Scientist: An exposed leucine, with acidic residues on either side, marks this site on a carrier domain-containing protein from the Rhizobium/Agrobacterium group.

The target is: MEIGLIKDALTQGINDNFGILIADDNAGIPFRQISELNFDSLRALEFVEMVEILFDFRIDLYSDDVQTNFRDLNTLALLCKRKLDDAAVFTRA

The starting minibinder, of 89 residues, is: SRREKVRQMLERAQRFAADLQVMIDRLRGSNPAAAAEIAKLKAFIDAFIEILEGTLASDEPIEPAFLARLERFFNIQERKYRRYYRRYH

Colleague: That leucine is the target's L42, near its D40 and E46, and the binder faces it with helices 2 and 3. Every structure and outcome we discuss is computed rather than measured. Each mutant is made from the incumbent, the best design so far, and compared with it.

Scientist: Would A43P+L70Y be considered an affinity-maturing change?

Colleague: No, predicted affinity falls sharply. Binder A43, in helix 2, grazes target L61, and L70, in helix 3, grazes target L42. The mutant cannot be placed reliably. Proline may disrupt the helix, or tyrosine may be too bulky, but neither is tested alone.

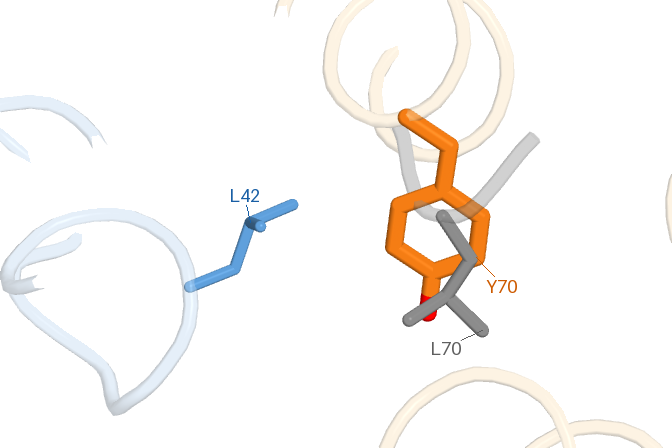
L70Y beside target L42, with the old side chain gray, the new one orange and target residues blue. Each close-up shows one of several predicted models, with close polar atoms joined by dashes; the text follows the consensus of the predictions, so the two can differ.

Scientist: Is the binder improved by F73R?

Colleague: It appears so in the predictions, and this becomes the incumbent. On helix 3, phenylalanine rests against target L42 and L45. Arginine keeps the L42 contact and forms salt bridges with target E46 and E49, so its charge probably suits the acidic rim of this hydrophobic patch.

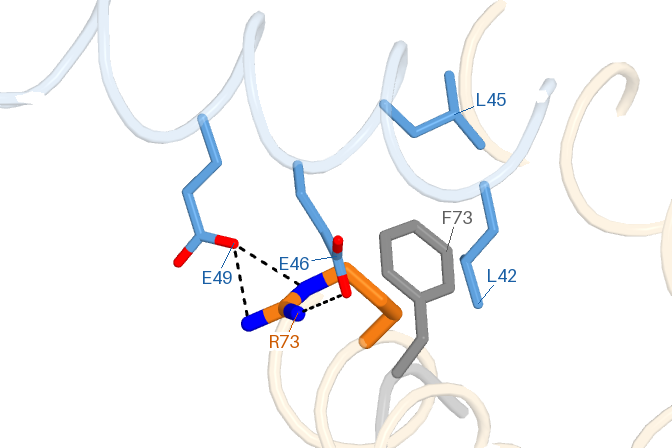
F73R with target L42, L45, E46 and E49.

Scientist: True or false: E37K+F66R+R69I binds less tightly than the incumbent.

Colleague: True, by a large predicted margin. In the incumbent, E37 on helix 2 pairs with target R58, while F66 and R69 on helix 3 touch target L42, and R69 also bridges to target D40 and E46. The mutant has no dependable bound structure. Losing those charge pairs could explain it, though no single substitution can be blamed.

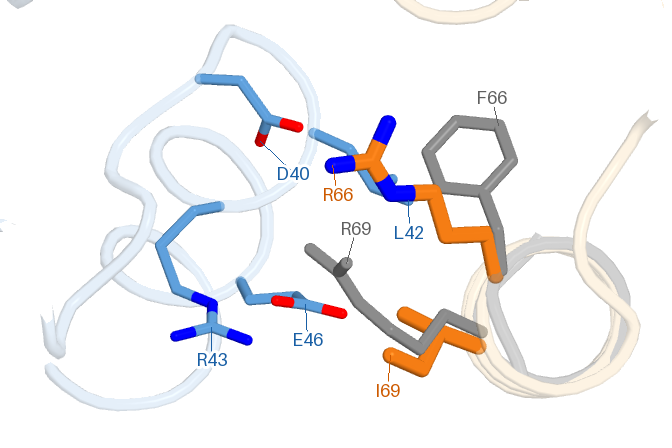
R69I and F66R, overlaid on the incumbent's pose, with target D40, L42, R43 and E46.

Scientist: What is your verdict on K80N+Y84T: a help, a hindrance, or neither?

Colleague: A help to predicted binding, and both are kept. These helix 3 positions give up a salt bridge to target E52 and a hydrogen bond to target R58, and neither new residue makes a lasting contact. Meanwhile binder K40 pairs with target D60, and F44 gains target I59 and L61. Perhaps the shorter side chains let helix 2 settle differently.

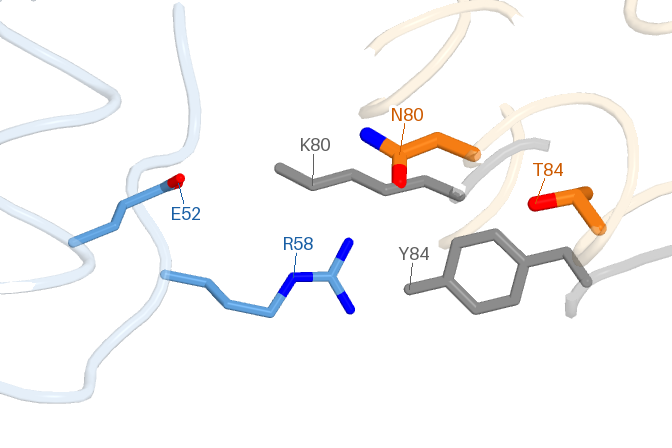
K80N and Y84T with target E52 and R58.

Scientist: Is the F44R mutant a weaker or stronger partner?

Colleague: Weaker, as modelled. The phenylalanine on helix 2 covers target L45, V48, I59 and L61. Arginine still touches L61, pairs with target E52 and hydrogen-bonds to the I59 backbone, but sits near the positive target R58. Here the polar gains apparently fail to repay the lost hydrophobic contact.

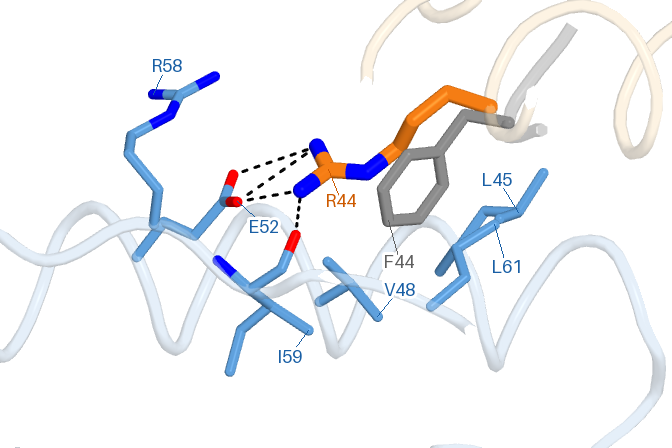
F44R with target L45, V48, E52, R58, I59 and L61.

Scientist: Would F44R+R72N mature affinity?

Colleague: No, it erodes computed affinity severely. Binder R44 again trades hydrophobic contact for target E52 and the I59 backbone, and position 72 on helix 3 loses its salt bridge to target E49. The larger drop than with F44R alone suggests that a positive charge facing E49 matters.

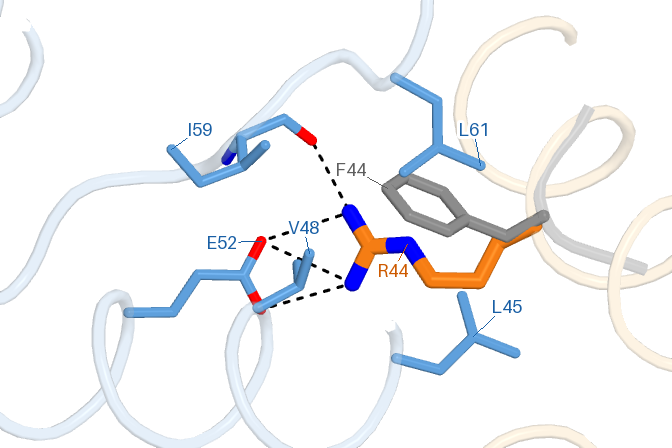
F44R with target L45, V48, E52, I59 and L61.

Scientist: Does E11A+A36K+I76R improve the binder?

Colleague: It appears not; predicted binding hardly moves, so the incumbent stays. Binder positions 11, on helix 1, and 36, on helix 2, make no persistent contact before or after. On helix 3, R76 lies against target E49, which isoleucine only brushes, but forms no salt bridge.

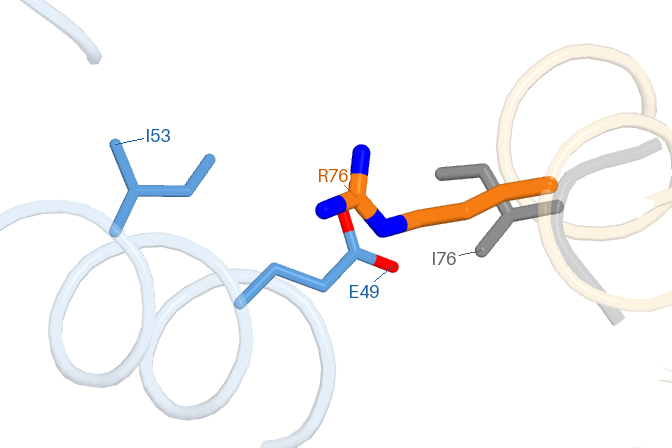
I76R with target E49 and I53.

Scientist: True or false: F44R+R73F+I76R binds less tightly than the incumbent.

Colleague: False; it is predicted to bind more tightly, and all three carry forward. Binder R44 again engages target E52 and the I59 backbone. R73, which in the incumbent touches target L42 and L45 without its earlier salt bridges, reverts to a phenylalanine that contacts both, plus target E49. Binder R76 now forms a salt bridge with E49, and Q77 hydrogen-bonds to it.

Since F44R alone hurts, context evidently matters. Plausibly F73 covers the leucines while R76 supplies the charge, but no one substitution can take the credit.

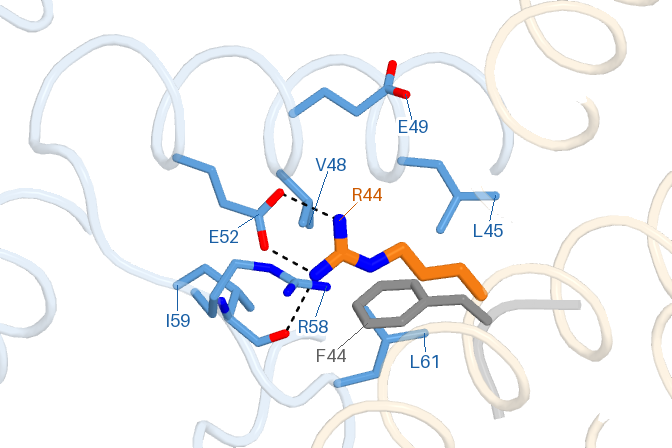
F44R with target L45, V48, E49, E52, R58, I59 and L61.

Scientist: Is R69E+L70Y a help, a hindrance, or neither?

Colleague: A major hindrance, the predictions say. No trustworthy complex emerges, so the new contacts are unknown. Glutamate would put a negative charge where binder R69 pairs with target D40 and E46, probably repelling both. Tyrosine at binder position 70 may also contribute.

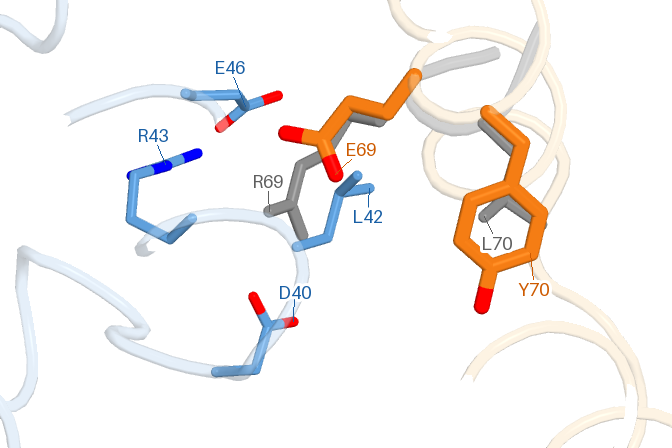
R69E and L70Y, overlaid on the incumbent's pose, with target D40, L42, R43 and E46.

Scientist: Does A36K alone make a weaker or stronger partner?

Colleague: Apparently neither, as computed. Neither alanine nor lysine at this helix 2 position holds on to the target, so the added charge seems to have no partner.

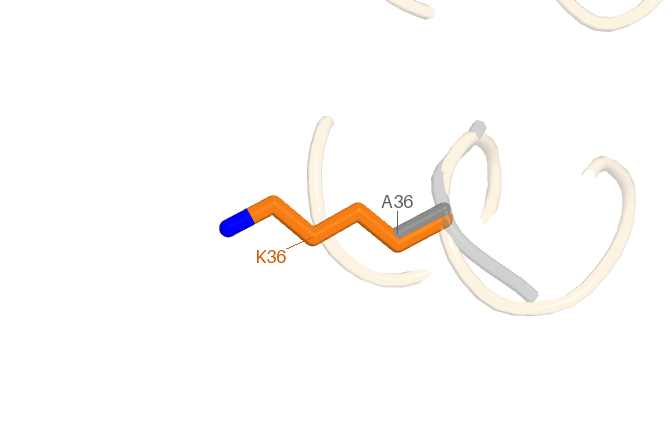
A36K, with no target residue near enough to draw.

Scientist: Would F66Y count as affinity maturation?

Colleague: No, predicted affinity stays about flat. Either ring on helix 3 only skims target D40 and L42, and the hydroxyl gains no hydrogen bond to the target.

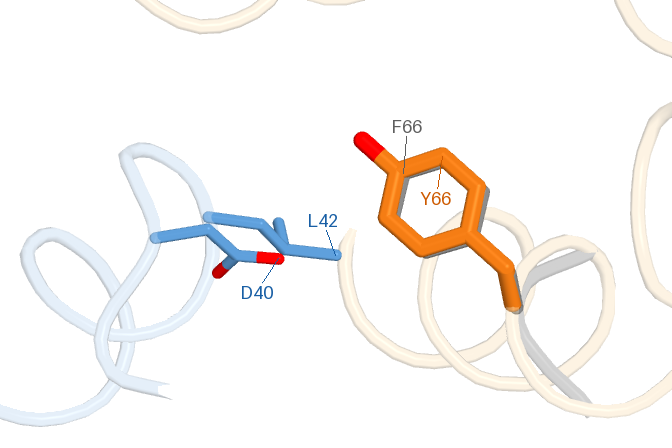
F66Y with target D40 and L42.

Scientist: Is the binder improved by R69K+L70F?

Colleague: It appears not; modelled binding worsens greatly. Lysine remains against target L42 and near the positive target R43, but loses the salt bridges to target D40 and E46. Arginine's broad, forked tip may span those acids as lysine cannot. Binder F70 also presses more closely on L42 than leucine does, so the cause is uncertain.

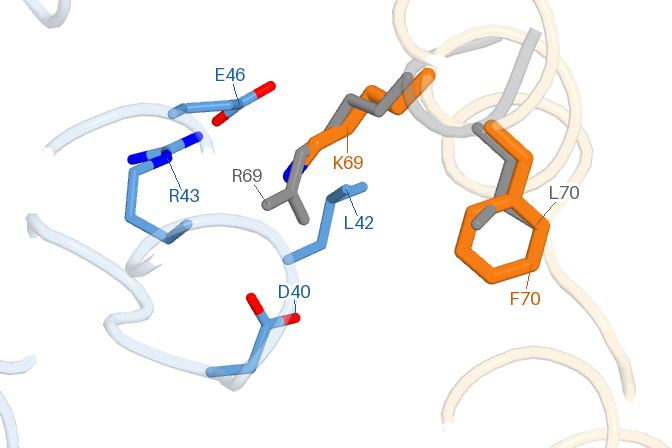
R69K and L70F with target D40, L42, R43 and E46.

Scientist: True or false: K40L binds less tightly than the incumbent.

Colleague: False; expected binding is roughly equal, and lysine stays. In this incumbent, K40 on helix 2 leans on target D60 without a salt bridge. Leucine keeps that contact and adds target R58, suggesting that the charge is dispensable here.

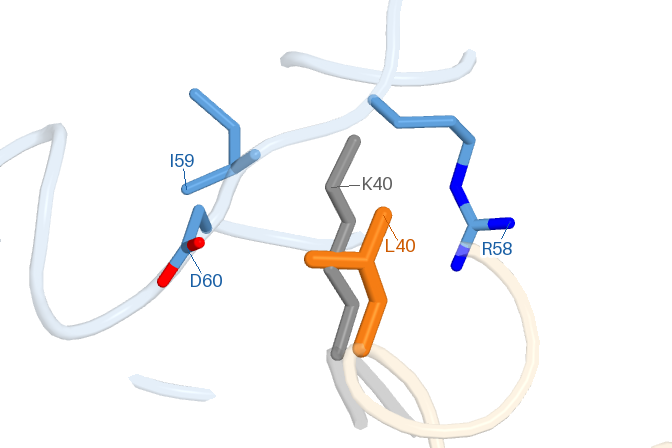
K40L with target R58, I59 and D60.

Scientist: And your verdict on I51M+L70F?

Colleague: A large hindrance to predicted binding. On helix 2, methionine keeps isoleucine's contacts with target S41 and L42 and adds target L45, while F70 again meets L42. Yet binder A43, A47 and F73 lose target Y62, L45 and E49, respectively. The new side chains may wedge the surfaces apart.

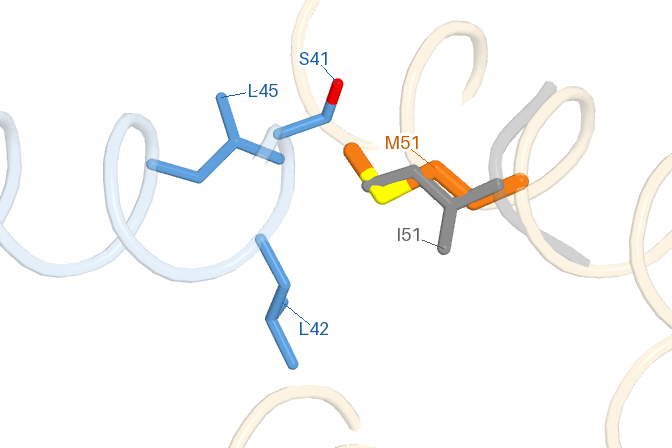
I51M with target S41, L42 and L45.

Scientist: Is F48Y+I51M a weaker or stronger partner?

Colleague: Weaker, by prediction. Binder F48 on helix 2 sits against target L42, whereas tyrosine only brushes target L45. M51 keeps the same partners as isoleucine. A hydroxyl may fit poorly in this hydrophobic patch, although methionine could share the blame.

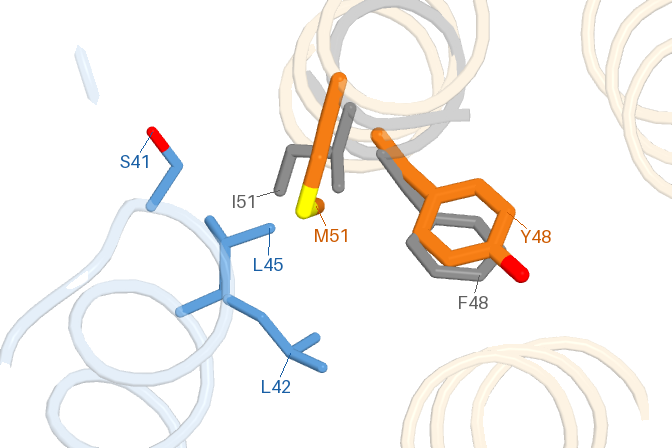
I51M and F48Y with target S41, L42 and L45.

Scientist: Would D59P be an affinity-maturing change?

Colleague: No, computed affinity is essentially unchanged. This binder loop position has no stable target contact with either residue. The salt bridge from binder E37 to target R58 disappears, at no evident cost.

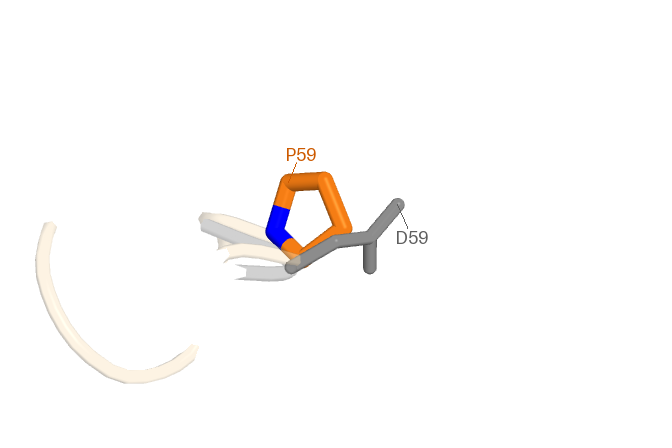
D59P, with no target residue close enough to show.

Scientist: Which design comes out best overall?

Colleague: The one carrying F44R+I76R+K80N+Y84T, with F73 restored. It is predicted to bind far better than the start, and its interface is modelled with confidence.

Its sequence is: SRREKVRQMLERAQRFAADLQVMIDRLRGSNPAAAAEIAKLKARIDAFIEILEGTLASDEPIEPAFLARLERFFNRQERNYRRTYRRYH

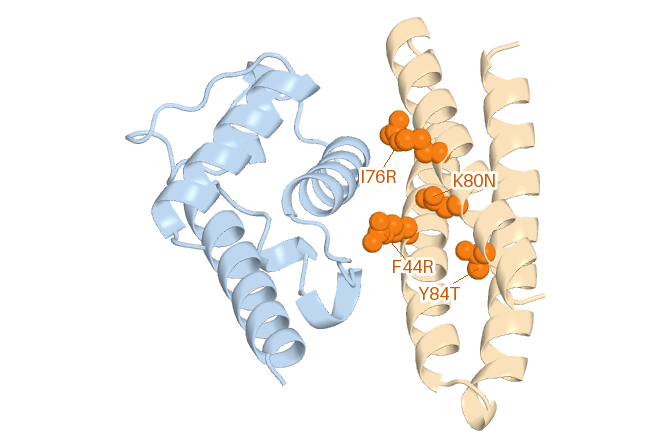
The final complex, with the target pale blue, the binder pale orange and side chains that differ from the start as orange spheres.

Scientist: So what does this target want from a binder?

Colleague: The predictions favor a hydrophobic centre edged with arginines. Binder A47, F48, I51 and F73 cover target L42 and L45, and the small A43 meets target Y62. Around them, binder R69 pairs with target D40 and E46, R76 and Q77 engage target E49, and R44 reaches target E52 and the I59 backbone. R44 is favored only in the company of F73 and R76, and short polar residues at 80 and 84 are favored as a pair.

They disfavor replacing binder R69, aromatic rings at 70, proline at 43, tyrosine at 48 and methionine at 51, though each warning rests on combined substitutions. The substitutions A36K, K40L, D59P and F66Y each make little predicted difference. Positive charge seems most useful where it reaches a target acid while the target's leucines stay covered.